User: The target is a DUF2171 domain-containing protein from Deinococcus sp.: MTNNDMGQSGMEAVDKALDQELRDAITEHLQVKDSNGEHVGTVDHMDGDRVKLTRSDSVDGQHHYLNLSDVKSADAVAVYLEKPRAELDFQTE

The starting binder is a nanobody: QVKLQQSGGGLVQPGGSLRLSCAASESISGRYRMGWYRQAPGNQRELVATITSGGTTNYADSVKGRFTISRDNAKNTVYLQMNNLEPGDTAVYYCNLLLGLGLGTFYQYWGQGTQVTVSS

This is the structural model for those sequences.
Amino acid sequence: MTNNDMGQSGMEAVDKALDQELRDAITEHLQVKDSNGEHVGTVDHMDGDRVKLTRSDSVDGQHHYLNLSDVKSADAVAVYLEKPRAELDFQTE
Amino acid sequence: QVKLQQSGGGLVQPGGSLRLSCAASESISGRYRMGWYRQAPGNQRELVATITSGGTTNYADSVKGRFTISRDNAKNTVYLQMNNLEPGDTAVYYCNLLLGLGLGTFYQYWGQGTQVTVSS
């Protein structure tokens, strides 16, 4: 394995696996809740380092995005954010 | 509820060294990754170095050979030794903990950040 799976590649593979597991866990249809527990959107899919939200929760009919760094936790029910809605940076395409 | 207490940082001349510390408020068991990200004004937060619960380390290409991440399990603390600092290393450095609990459950924690400034 020229990717050094037992040394550097193994270290990279473990880091990538855990990071990929987090990204895989932020799945389509999960609720997205702010720090007050209020619904702010629904996951469409991960787009790089951003969580893409569905159009169905958008007042302007467009997808909105949140930075992965704003995610406090995730489980099978929801993605939970660090900040209240008013402090979140909702981006658009 | 884990809290990350950062220390270290400051102003240093090019070629100098600094050591950052990040202490977790409690012992962390299971699968986790701790590490350091940095963010310069106007830029996205970028990965610098990580260390996993198994001891595996990883580095951004821009810091390889100059920075070393290490862990002291008795103190629940990770360190970033930064040598041969360059002006491009100037940023706010954030400690990060990613905790995997299985079954698709994750928690992420951030320290409050510490400024590192490399300037003549």

Where do they meet?

Expert: The site combines a helical stretch of the target, including L18, D19, E21, L22 and A25, with a strand from K72 to D75 and nearby L68, S69 and V71. The binder's CDR3 lies along that strand and sets L98 and F106 against the helix. In CDR1, R31 and R33 form salt bridges with target E21 and D19, respectively. Numbering is sequential along each chain, without an antibody scheme. All structures here are computed models, and the binding outcomes are predictions drawn from them, not measurements.

User: What happens with N58S, L98A and F106S together?

Expert: Binder N58 grazes target E12 and D15, L98 rests against L18 and L22, and F106 covers E21, L22 and A25. This variant is expected to reduce affinity greatly, and no reliable binding pose emerges. Shrinking two hydrophobic side chains probably leaves the helix poorly covered, though the mutations cannot be judged separately.

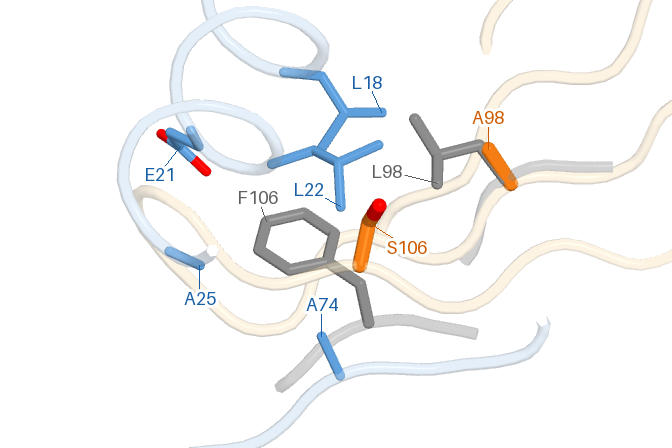
F106S and L98A overlaid on the parent's pose, with old side chains gray, new ones orange, and target L18, E21, L22 and A25 blue. Only one of the repeated predictions is pictured each time, with dashes for its possible hydrogen bonds; the description keeps to bonds found in a majority of the models.

User: And T105N alone?

Expert: Binder T105 sits against target D75. A large reduction in affinity is expected, with no dependable model of the complex. Threonine's branched side chain favors an extended backbone, so asparagine may be less suited to lying beside the target strand.

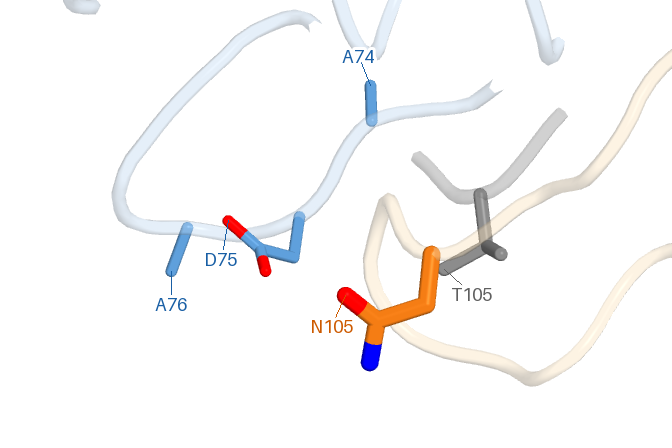
T105N beside target A74, D75 and A76.

User: How about N58R, F106G and Y107R?

Expert: Binder N58 is peripheral, F106 covers the target helix, and Y107 leans on target S73. Together these mutations are expected to reduce affinity sharply, leaving the binder's placement uncertain. Losing two aromatic rings and loosening the backbone with glycine could both contribute.

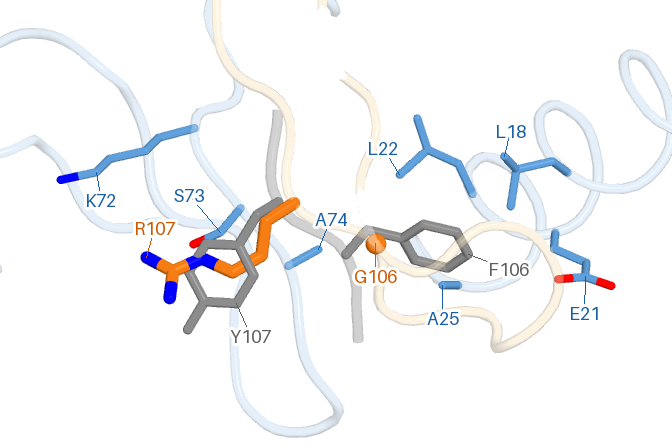
F106G and Y107R overlaid on the parent's pose, near target E21, L22, A25 and S73.

User: What do Y32W, T57I and F106Y do?

Expert: Binder Y32 brushes target L18, and T57 has no consistent contact. F106, besides covering the helix, makes a backbone hydrogen bond with target A74. The combination is expected to enhance affinity, and it becomes the parent sequence. Y106 keeps those contacts, adds target L18 and hydrogen-bonds to E21, while binder R33 gains packing against D19. W32 still only brushes L18, and I57 makes no steady contact. Tyrosine plausibly suits a hydrophobic patch with an acidic rim, but this variant does not isolate its effect.

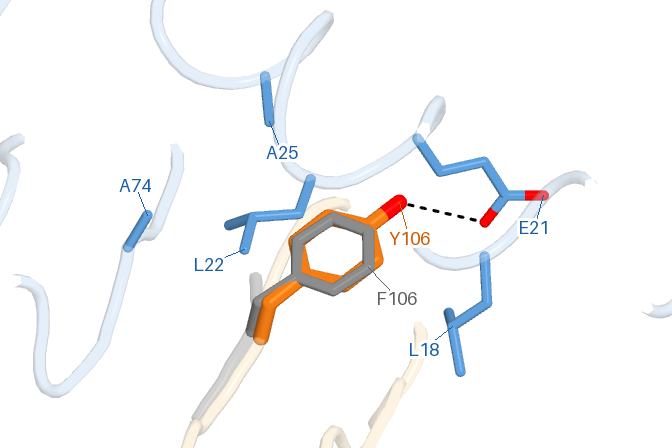
F106Y among target L18, E21, L22, A25 and A74.

User: What about R31H, G54K and T56I on that parent?

Expert: Binder R31 pairs with target E21 and hydrogen-bonds to the V14 backbone. G54 skims target D15, to which T56 now hydrogen-bonds. Expected affinity is greatly reduced, and no clear pose is found. Histidine is shorter than arginine and mostly neutral, so a lost salt bridge is one possible cause.

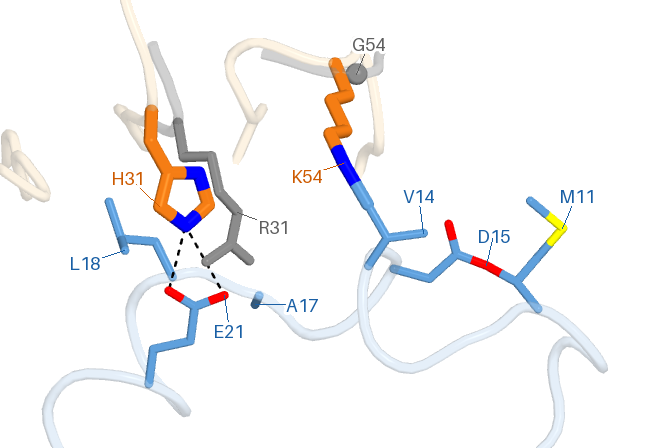
R31H and G54K with target V14, D15, L18 and E21.

User: How does L98F fare?

Expert: In the parent sequence, binder L98 nestles against target L18 and D19. Phenylalanine is expected to reduce affinity substantially, and the binder cannot be placed with confidence. The ring is hydrophobic too, but its shape may not fit where leucine does.

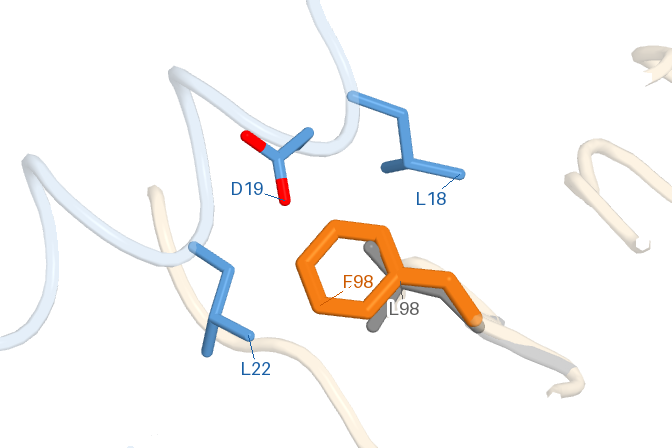
L98F overlaid on the parent's pose, beside target L18, D19 and L22.

User: And L98Y?

Expert: This replaces the same leucine against target L18 and D19. Here too a large reduction in affinity is expected, without a trustworthy pose. Adding a hydroxyl to the ring brings no rescue, which is consistent with a space that selects for shape.

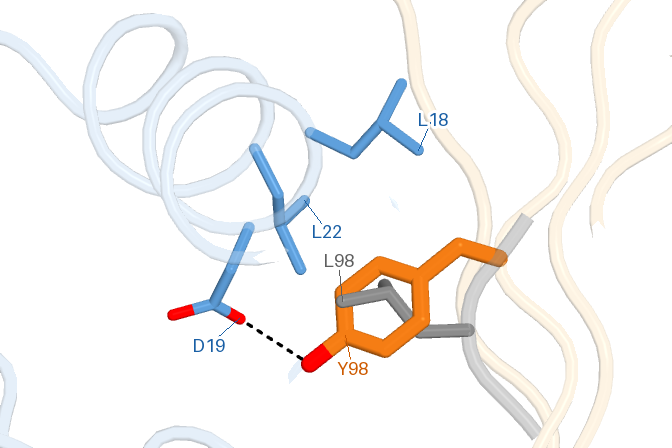
L98Y with target L18, D19 and L22.

User: What does Q108W do?

Expert: Binder Q108 hydrogen-bonds to the backbone of target L68 and V71, and its own backbone pairs with K72. The mutation is expected to reduce affinity greatly, and the complex is left ill-defined. Tryptophan is bulky and probably cannot reproduce the bonds made by glutamine's slender amide.

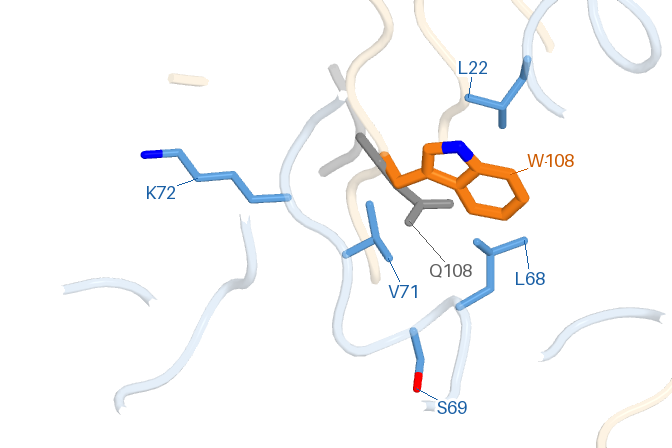
Q108W near target L68, S69, V71 and K72.

User: What about Y107G?

Expert: Binder Y107 lies over target S73. With glycine, expected affinity is much reduced and no convincing pose remains. Removing the side chain presumably costs that packing, and may also make the segment that pairs with the target strand too flexible.

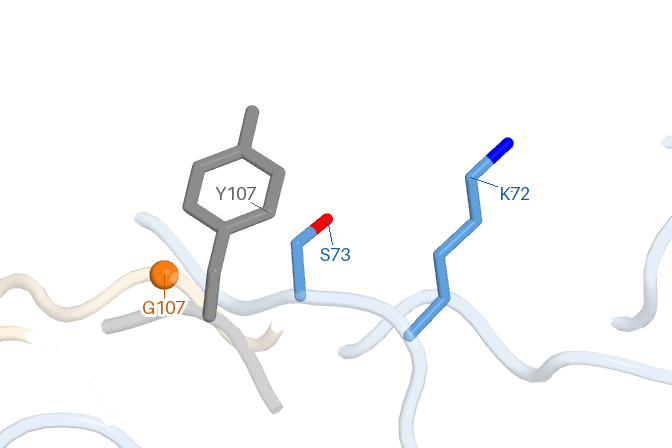
Y107G opposite target K72 and S73.

User: Suppose G54Y, T56S and Y106F are combined.

Expert: Binder G54 and T56 meet target D15, while Y106 covers the helix and bonds to E21. This variant is expected to reduce affinity steeply, with no reliable placement. The missing hydroxyl at 106 could matter, as could the CDR2 mutations, and their shares cannot be separated here.

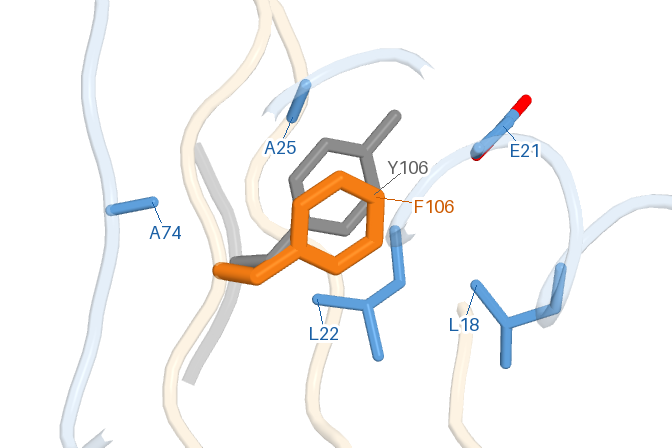
Y106F with target L18, E21, L22, A25 and A74.

User: And N58Y, L98F and Y106H?

Expert: Binder N58 now lightly contacts target K16, and L98 and Y106 both press on the helix. Affinity is expected to be greatly reduced, and the pose is unresolved. L98F is already unfavorable alone, so this says little about tyrosine at 58 or histidine at 106.

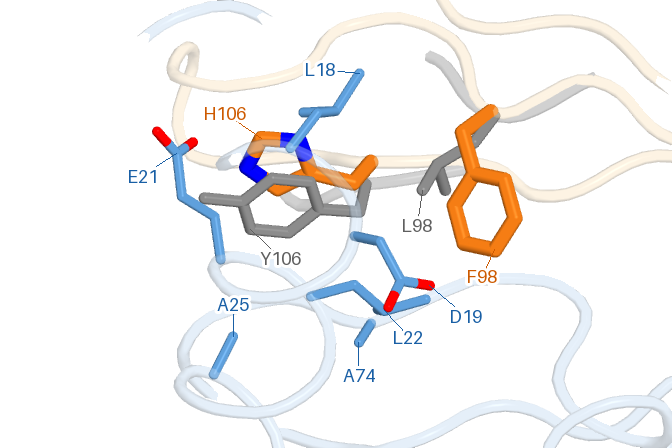
Y106H and L98F overlaid on the parent's pose, near target L18, D19, E21 and L22.

User: How do L99M, G100L and Y107F turn out?

Expert: Binder L99 and G100 make only glancing contact with target L18, and Y107 rests on S73. The set is expected to reduce affinity by a wide margin, and it yields no dependable complex. Replacing glycine may restrict how CDR3 bends, or the hydroxyl at 107 may matter, but neither is tested alone.

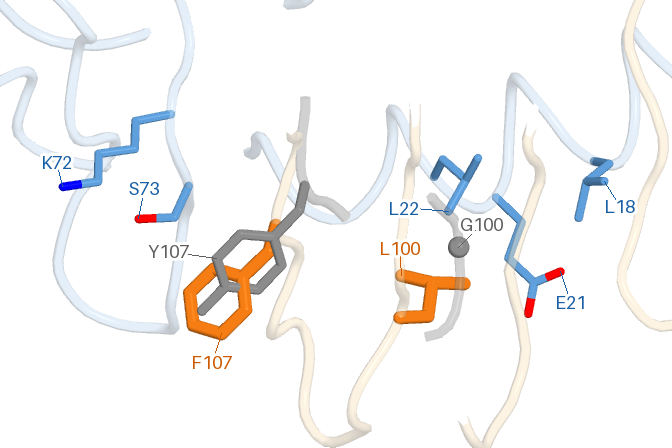
Y107F and G100L with target L18, L22, K72 and S73.

User: What about L99N?

Expert: Binder L99 only grazes target L18. Asparagine is expected to enhance affinity, so this mutation joins Y32W, T57I and F106Y in the parent sequence. N99 has no persistent target contact. Elsewhere, binder R31 gains packing against target L18, while R33 loses its packing against D19 but keeps the salt bridge. These contacts do not clearly explain the gain, which may come indirectly from the loop's shape.

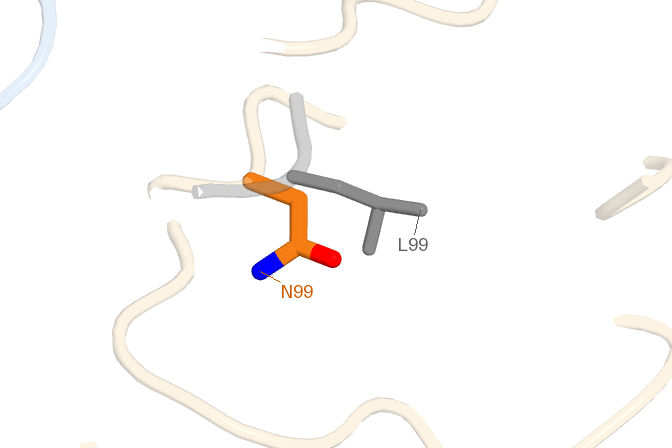
L99N, with no target residue close enough to be drawn.

User: What happens with Y107E?

Expert: Binder Y107 still leans on target S73. Glutamate is expected to reduce affinity greatly. E107 also sits against S73 in the model, so the contacts alone do not account for the drop. A broad aromatic face may cover this part of the strand better than a flexible, charged side chain, even with target K72 nearby.

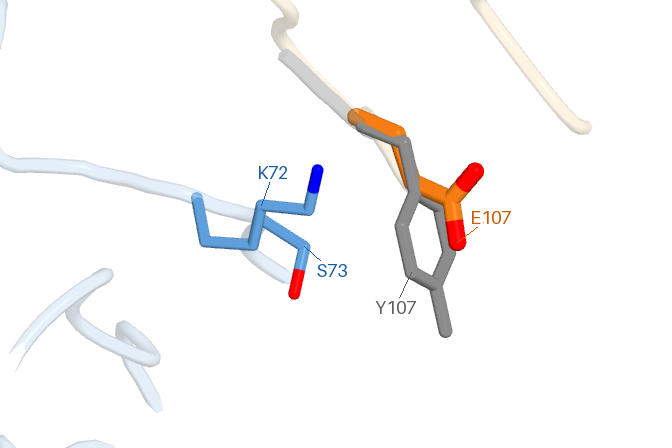
Y107E beside target K72 and S73.

User: And Y106F by itself?

Expert: Binder Y106 contacts target L18, E21, L22 and A25, with a hydrogen bond to E21. Removing just its hydroxyl is expected to reduce affinity sharply. F106 retains the packing and the backbone bond to target A74, but the bond to E21 disappears. Binder T105 also loses contact with target D75, as does binder Y109 with target K72. This isolates the hydroxyl's predicted value, and suggests that its bond helps seat CDR3 along the strand.

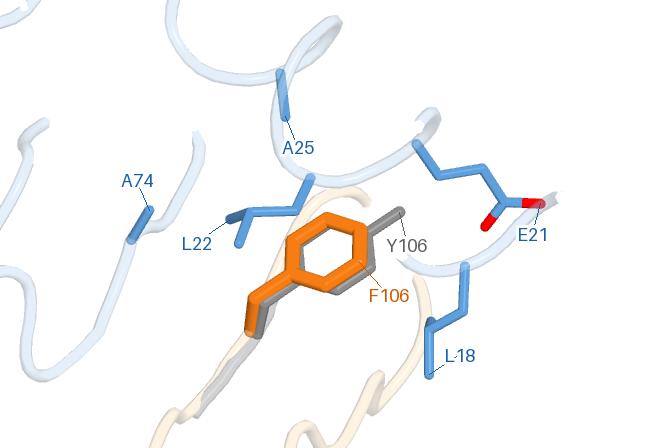
Y106F among target L18, E21, L22, A25 and A74.

User: What does Y106L do?

Expert: It replaces the same tyrosine that covers the target helix and bonds to E21. A large reduction in affinity is expected, and this time no credible pose is obtained. Leucine has neither hydroxyl nor ring, so hydrophobicity alone seems insufficient here.

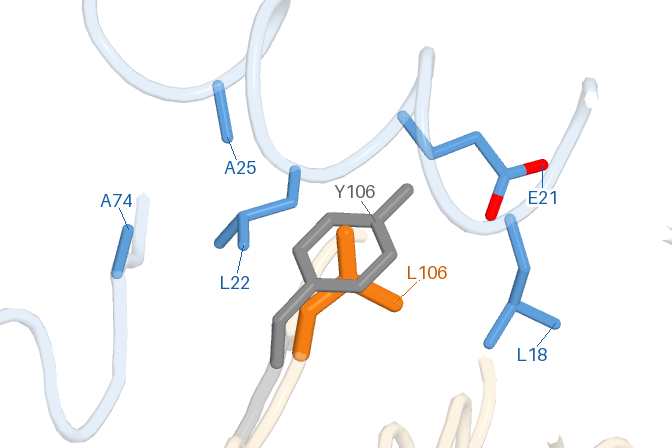
Y106L near target L18, E21, L22, A25 and A74.

User: How about G54V, T56S and Y106F?

Expert: In this parent sequence, binder G54 and T56 have no stable target contact, while Y106 holds the helix. The variant is expected to reduce affinity, though less severely than Y106F alone. V54 and S56 gain no steady contacts. F106 keeps its packing but lacks the bond to target E21, and binder T105 and Y109 again lose their hold on the strand. The hydroxyl is the likely cost, and the contacts do not show why the CDR2 mutations soften it.

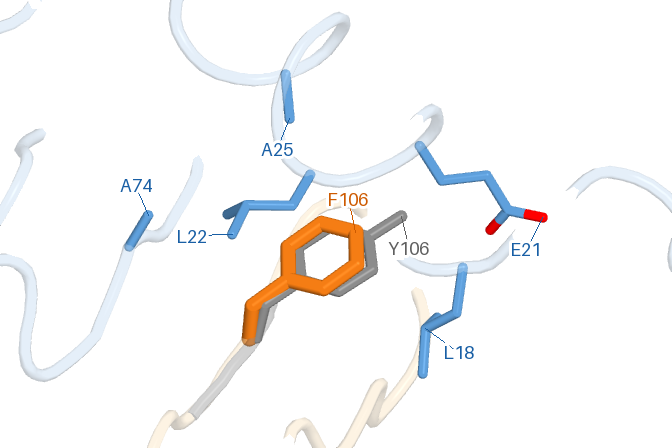
Y106F beside target L18, E21, L22, A25 and A74.

User: What comes of L98W, G104D and Y107I?

Expert: Binder L98 now touches target L18, D19 and L22, G104 skims A74, D75 and A76, and Y107 covers S73. Expected affinity is greatly reduced, with no well-defined pose. Tryptophan may crowd the helix, aspartate may repel target D75, and isoleucine lacks tyrosine's flat face. Any of these could contribute.

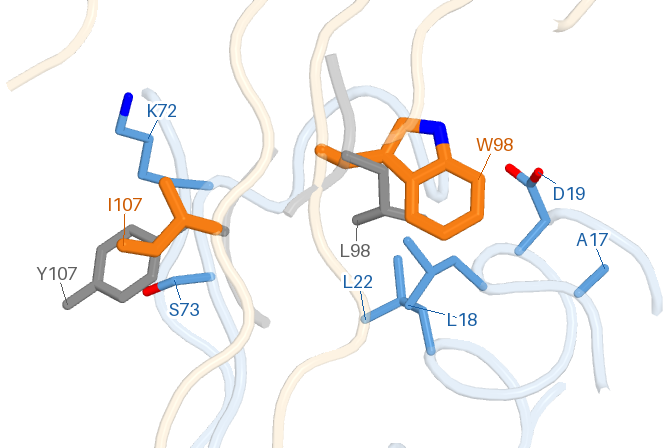
L98W and Y107I overlaid on the parent's pose, with target L18, D19, L22 and S73.

User: And R33H, L98V and Y109Q?

Expert: Binder R33 forms the salt bridge with target D19, L98 fits against the helix, and Y109 lies along target K72. These mutations are expected to reduce affinity heavily, and the binder's position is uncertain. All three side chains become smaller, so weaker charge pairing and looser packing are both plausible.

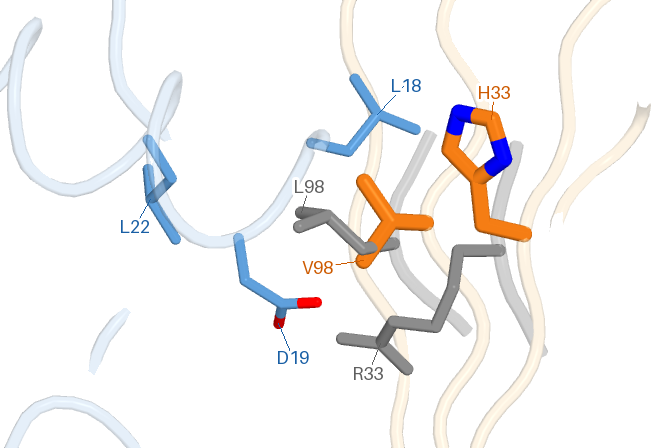
L98V and R33H overlaid on the parent's pose, near target L18, D19 and L22.

User: Which design comes out best overall?

Expert: It is the variant carrying Y32W, T57I, L99N and F106Y: QVKLQQSGGGLVQPGGSLRLSCAASESISGRWRMGWYRQAPGNQRELVATITSGGTINYADSVKGRFTISRDNAKNTVYLQMNNLEPGDTAVYYCNLLNGLGLGTYYQYWGQGTQVTVSS

Together, these mutations are expected to enhance affinity over the starting nanobody. The interface is predicted with moderate confidence.

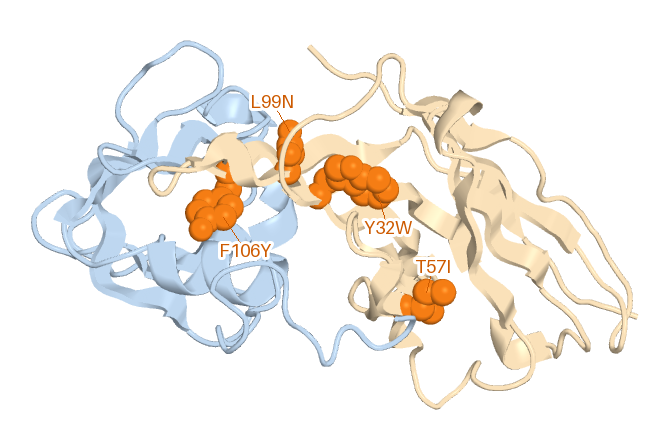
The whole final complex, with the target pale blue, the binder pale orange and the side chains that differ from the start as orange spheres.

User: What does this target want from a binder?

Expert: The predictions favor a CDR3 that pairs with the target strand, through backbone bonds from binder 106 and 108 to target A74 and K72, while covering the adjacent helix. Tyrosine is preferred at binder 106, where its ring meets target L18, L22 and A25 and its hydroxyl reaches E21. Leucine suits binder 98, and glutamine at 108 supplies bonds to the backbone of target L68 and V71.

Along the strand and beside it, the favored design keeps binder T105, Y107, Y109 and W110 against target D75, S73, K72 and S69, respectively. It also keeps binder R31 and R33 opposite the acidic E21 and D19, although these arginines and Y109 are changed only in combinations, and W110 never is. At binder 99, asparagine is preferred to leucine despite having no steady contact.

The predictions argue against aromatic rings at binder 98, asparagine at 105, losing the hydroxyl or ring at 106, glycine or glutamate at 107, and tryptophan at 108. At these contact positions, even a conservative mutation can carry a large predicted cost.